# Exploring a nanobody interface with an Abi-like protein

The target is an Abi-like protein from Micromonospora, possibly a single domain of it. Its site combines helical surface with neighboring loops and faces the nanobody's CDR2 and CDR3.

Target sequence: MDEDEARRMIALLSPERMAPYLNRCAGNSVAAIRLYYWNIDVTRALQAHLPFFEPILRNSMAAQLATLTGRVDWWHAGALPLRKPEAARLDRALQACGPRQPSLRVGDVLTELSLGFWAALLGREYEMTLWRPALRHAFPEYRGARGPLHRDLHHLNRLRNRMAHHEPIHHRHLAADNEKIFLIMGYVSSFAATSVRANDRVPEELARKPKL

Starting nanobody: EVQLQASGGGLVQAGGSLRLSCAASGRIDSRYITAWFRQAPGKEREFVTAIHLFNGSASYTDSVKGRFTISRDNAKNTVYLEMNSLKPEDTAVYYCATVRIDTPGPLSSEEFYQYWGQGTQVTVSS

The predicted pose of the binder on its target:
């Protein structure tokens, strides 16, 4: 892409959207567009992990909540002492499933609950009610405390949200982010982490980050 | 369609041990929960234990906690119930049952389970 083509693309995408890339590249339009395309490529590589990471995490945690409550629909009224923010997220998920109510499926409810919901259940307020009796068992290869795991999942949820909104991630320590995804996946299942890592393209994309 | 075969029952003295097996034929995967129920003579069938085939998460009725252990071998499509420190009140016909976890409901309700095996008799003499 030559300089004229780069300026045309920046105009189409808007100077506001391109500002983070232009600022990083000292106003060089060709470099900014090159970084923009790379940000897409590394985002795609990271997002390829999420269809494994999110279901594996939520299914493991949901199984522990089902064991704790004695119901696979662990959200059933009075089953868990959820605080207001998590109860509100659950209510929205159930409302989203309302059109399918005659044949409500547990998986439909779980799919409507984002990574942020599952991360929040590892919060300090749930140490005694959820972590100790149940949720620590969702991570059979993890020997640490609740707090560090909660912080790491919260960090990854922020990354996931940025990627979902097409926001820049090129400024982040992406190698560390990628390793954290596999580390936490491995806390649930070392087999899953090994299997998904076999096709990890993030290191390849990091190696081709534009030099500016 | 799933077919279940429960086996391993028998006669044992109080304090003894038995291991029950529930072998499945047909399409079963990690999205299933397998449970053991038991029915003593003249009584209703009652929940004993359940296991999530996904990750081995298990729950137990209070009367068997610490004495019974449920486990699974997904490669063999088989669930085991290790029964230790057996008591005369454990005497019953033991049934295994399974359900796909996409249906809402309580783990302890027999109506929750879709497929049932034939029973295997466990008799604990004093």

All structures here are predictions, and the binding outcomes are computed from them rather than measured. Residues are numbered sequentially along each chain, not by an antibody scheme. Every mutant is built from, and compared with, the best design so far, and all swaps are in the binder.

## 1. What does F112A do?

Phe112 in CDR3 rests against target Val72. Alanine is predicted to weaken binding greatly, and no reliable bound arrangement emerges. The ring probably provides hydrophobic contact that a methyl group cannot.

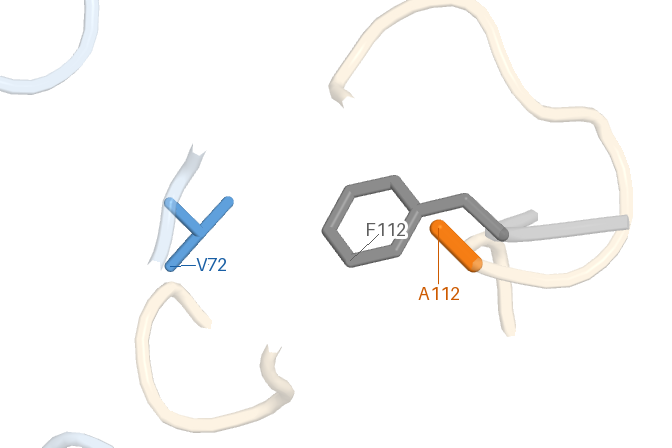
F112A beside target Val72, with the old side chain gray, the new one orange and the target blue. In every panel, a dashed line is a polar contact in that particular model; the text goes by what most predictions agree on, which may be fewer bonds.

## 2. How does P106Y fare?

Pro106 in CDR3 lies against target Arg71. With tyrosine, predicted binding is essentially unchanged. Tyr106 keeps that contact and hydrogen-bonds to Arg71. Binder Phe54 gains contact with target Ile56, and binder Asn55 a hydrogen bond to target Ser60, but binder Pro104 loses target Val106. These changes may offset each other, and proline stays.

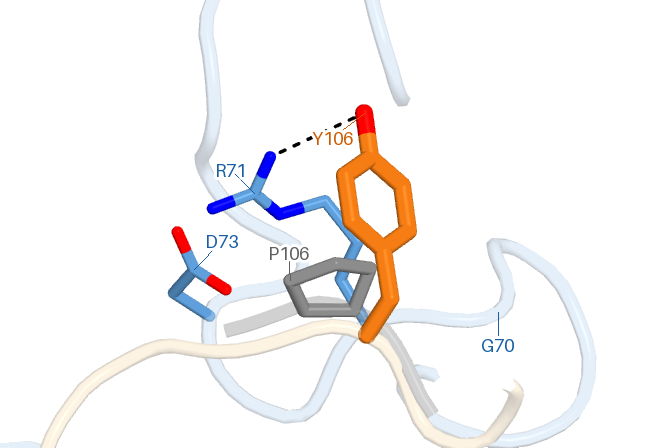
P106Y with target Gly70, Arg71 and Asp73.

## 3. What happens with G105K?

The backbone of CDR3's Gly105 hydrogen-bonds to target Asp73 and to the backbone of target Val72. Lysine is expected to hurt badly. The mutant cannot be placed confidently, suggesting that this close approach needs glycine's small size or flexibility.

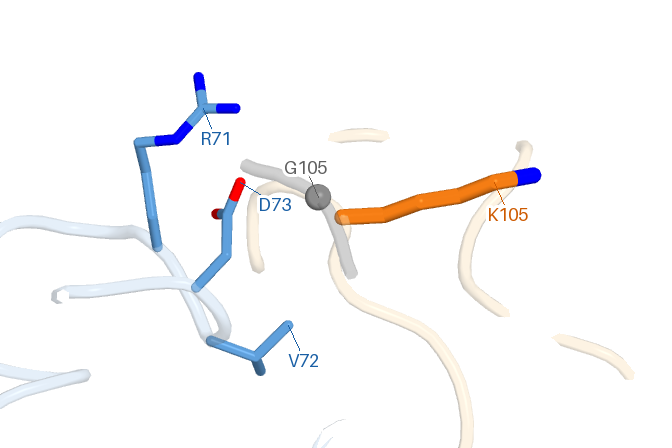
G105K with target Arg71, Val72 and Asp73.

## 4. What is the effect of P106D?

Aspartate replaces the proline touching target Arg71. Predicted binding is sharply reduced, with no dependable complex. Although an acid might seem suited to arginine, it may be repelled by nearby target Asp73.

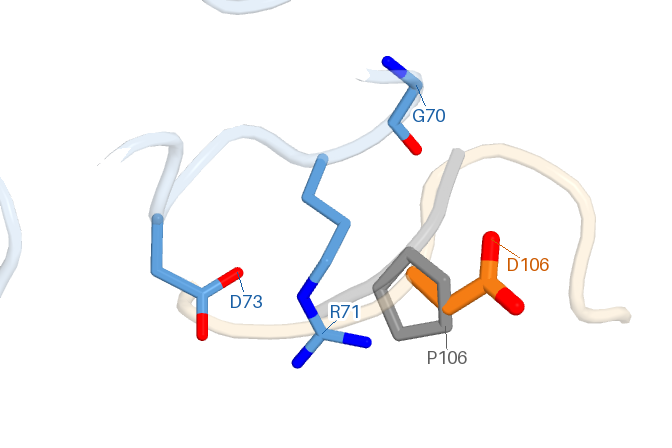
P106D overlaid on the earlier pose, with target Gly70, Arg71 and Asp73.

## 5. What do D102E, P106M and L107N do together?

In CDR3, Asp102 forms a salt bridge with target Arg105 and a backbone hydrogen bond with target Val106. Pro106 touches target Arg71, while Leu107 contacts target Gly70 and bonds to its backbone. The combination is predicted to weaken binding severely. Its placement is uncertain, and no single swap can be blamed.

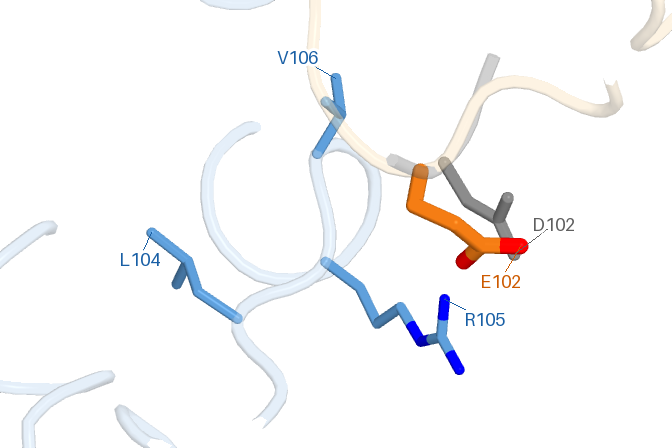
D102E overlaid on the earlier pose, with target Leu104, Arg105 and Val106.

## 6. How about N55Q, T103I and P104Y?

Asn55 in CDR2 grazes target Ser60, Ala63 and Gln64. In CDR3, Thr103 brushes target Val72 and Val106, and Pro104 sits against target Asp73, Leu104 and Val106. These swaps are expected to hurt considerably, and no convincing complex results. Tyrosine may crowd the site, though its effect is not isolated.

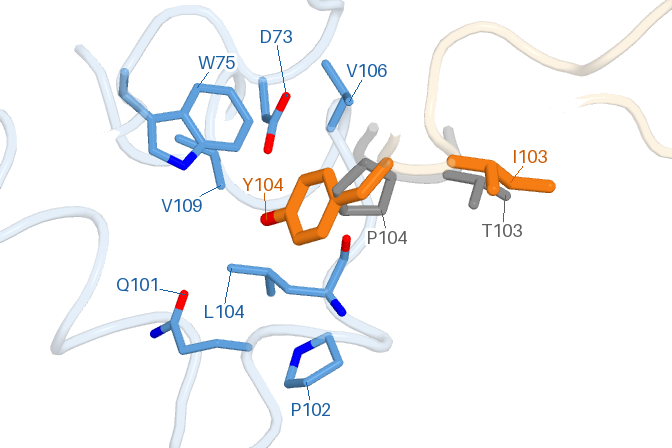
P104Y and T103I amid target residues including Asp73, Trp75, Leu104 and Val106.

## 7. What does P104R do alone?

Arginine replaces the proline nestled among target Asp73, Leu104 and Val106. Predicted binding is greatly reduced, leaving the nanobody without a clear placement. The long, charged side chain probably fits poorly in this partly hydrophobic spot, despite the nearby acid.

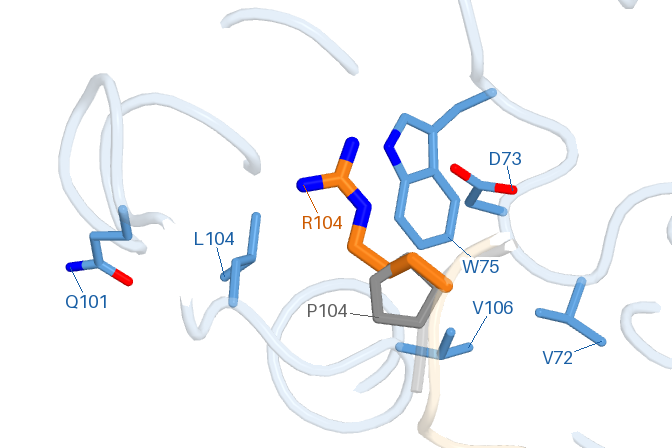
P104R amid target residues including Asp73, Trp75, Leu104 and Val106.

## 8. What comes of R100H?

Arg100 in CDR3 makes no consistent contact with the target. Histidine is predicted to strengthen binding, so R100H is carried forward. His100 also lacks a steady partner on the target, so the contacts do not explain the gain.

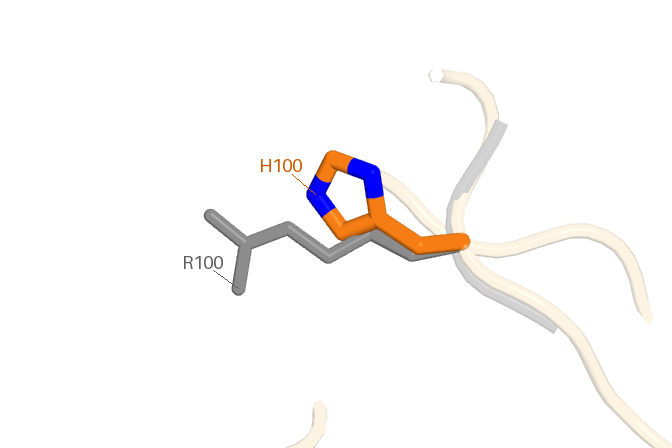
R100H, with no target residue close enough to draw.

## 9. How does P106K compare?

Lysine replaces the proline beside target Arg71. Predicted binding is about the same, and the swap is not kept. Lys106 still lies against Arg71 despite their like charges, perhaps using its hydrocarbon stem while its tip reaches water.

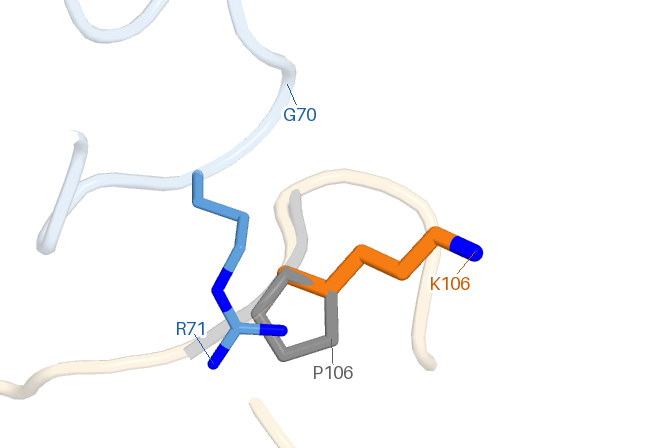
P106K with target Gly70 and Arg71.

## 10. What follows from N55D, I101R and L107Q?

Binder Asn55 skims the target helix around Ala63, CDR3's Ile101 grazes target Val72 and Val106, and Leu107 holds target Gly70. This mutant is expected to hurt binding greatly. With no trustworthy complex, the new charges cannot be separated from the loss of leucine as causes.

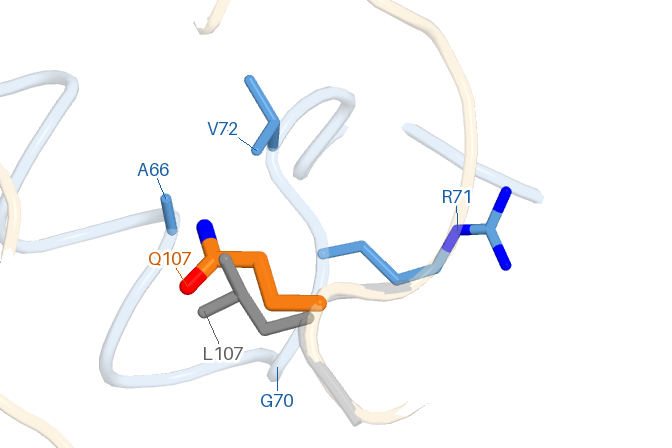
L107Q overlaid on the earlier pose, with target Ala66, Gly70, Arg71 and Val72.

## 11. What does T103R do?

Binder Thr103 has only glancing contact with target Val72 and Val106. Arginine leaves predicted binding effectively unchanged and is not adopted here. Its contacts are equally faint, suggesting that the side chain points away from the interface.

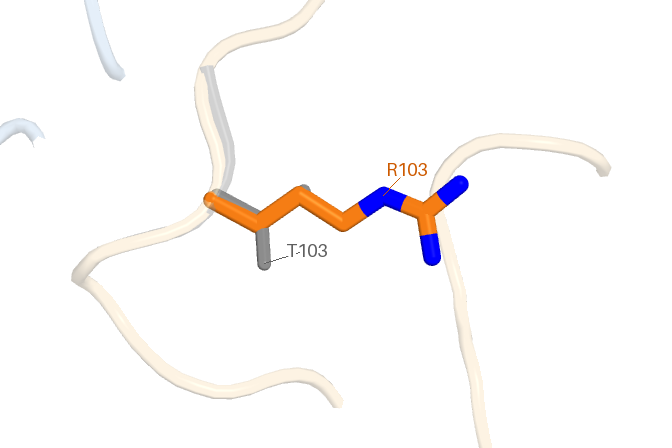
T103R, with no target residue near enough to show.

## 12. What happens with D102S?

Binder Asp102 lies against target Arg105, forms a salt bridge with it, and hydrogen-bonds to the backbones of target Val106 and Gly107. Serine is predicted to weaken binding markedly. Of those contacts, only the Val106 bond survives. Binder Phe54 and Asn55 gain contacts with target Ile56 and Ser60, respectively, but these apparently cannot replace what the carboxylate supplies.

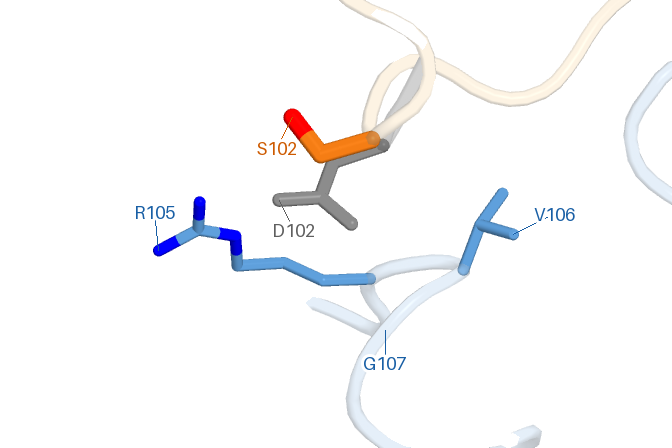
D102S with target Arg105, Val106 and Gly107.

## 13. How does S57A fare?

Ser57 in CDR2 hydrogen-bonds to target Gln64 and Thr67. Alanine is expected to help, and it joins R100H in the best design so far. Ala57 settles against target Ala63, while binder Ser59 now meets target Thr67. Close packing on this helix may be worth more than hydrogen bonds that compete with water.

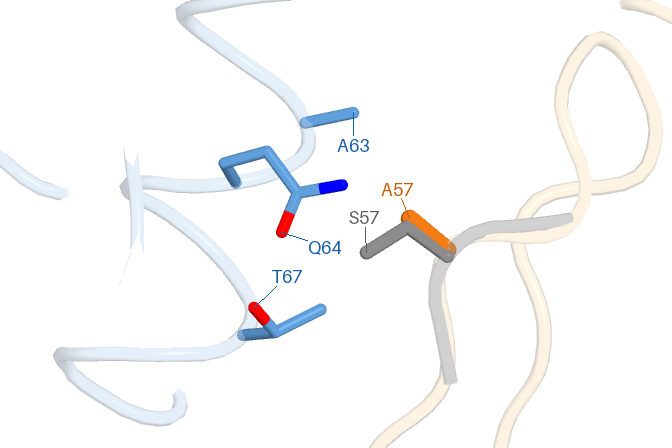
S57A with target Ala63, Gln64 and Thr67.

## 14. What do H52F, I101V and T103R do together?

His52 in CDR2 contacts target Ala63, while binder Ile101 and Thr103 only brush target Val72 and Val106. Predicted binding is improved, and all three swaps are kept. Phe52 spreads across target Ala63, Ala66 and Thr67, whereas Val101 and Arg103 remain peripheral. Broader nonpolar contact is a plausible reason, but no mutant tests H52F alone.

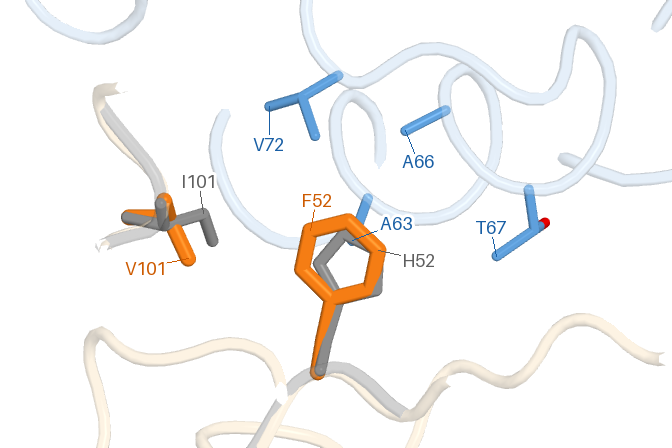
H52F and I101V with target Ala63, Ala66, Thr67 and Val72.

## 15. What is the effect of P104A?

Binder Pro104 now rests on target Asp73 and Val106. Alanine is expected neither to help nor to hurt, so proline remains. Ala104 retains only the Asp73 contact. Alongside the arginine and tyrosine mutants, this suggests that compactness matters more than the proline ring.

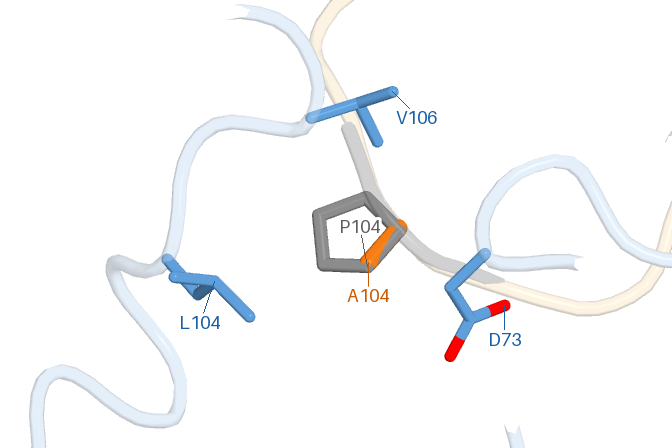
P104A with target Asp73, Leu104 and Val106.

## 16. What does L107Q do alone?

Binder Leu107 lies against target Gly70 and Val72 and shares a backbone hydrogen bond with Gly70. Glutamine is predicted to weaken binding greatly. Yet Gln107 keeps these contacts and adds a hydrogen bond to the backbone of target Ala66, so contacts alone do not explain the loss. Burying a polar amide may cost more than that bond returns.

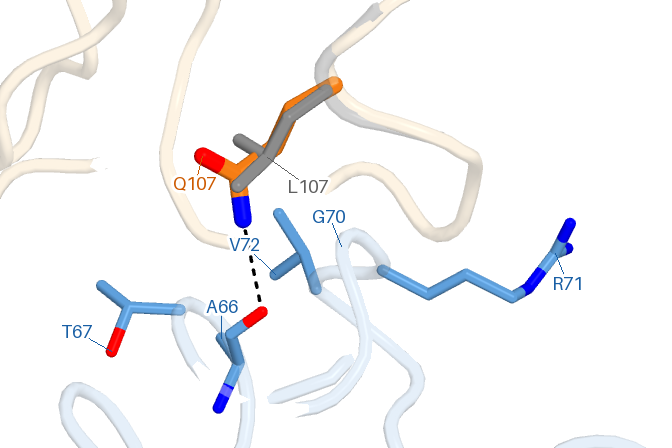
L107Q with target Ala66, Thr67, Gly70, Arg71 and Val72.

## Which design comes out best?

Mutant 14 carries H52F, S57A, R100H, I101V and T103R. Its predicted binding is greatly improved over the start, and its interface is modelled with confidence.

Final nanobody: EVQLQASGGGLVQAGGSLRLSCAASGRIDSRYITAWFRQAPGKEREFVTAIFLFNGAASYTDSVKGRFTISRDNAKNTVYLEMNSLKPEDTAVYYCATVHVDRPGPLSSEEFYQYWGQGTQVTVSS

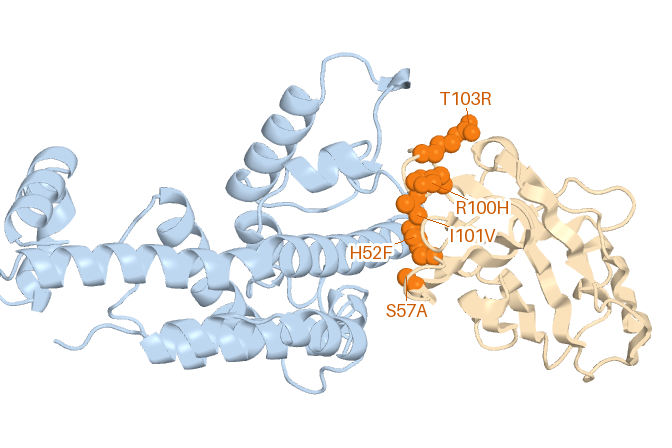
The final complex, with the target pale blue, the binder pale orange and side chains that differ from the start as orange spheres.

## What does this target want from a binder?

The predictions favor a CDR3 whose backbone hydrogen-bonds to target Gly70, Val72 and Val106. In that binder loop, they favor glycine at 105, hydrophobic Leu107 and Phe112 against target Val72, and a compact proline or alanine at 104. Aspartate is preferred at 102, beside target Arg105 and Gly107, although the final model lacks the earlier salt bridge.

In CDR2, they favor nonpolar Phe52, Phe54 and Ala57 along the target helix around Ala63, though only Ala57 is tested alone. Binder His100 is preferred to arginine for unclear reasons. Position 103 accepts threonine or arginine, and 106 accepts proline, tyrosine or lysine.

The predictions argue against serine at binder position 102, bulk at 104, lysine at 105, aspartate at 106, a polar amide at 107 and removal of the ring at 112.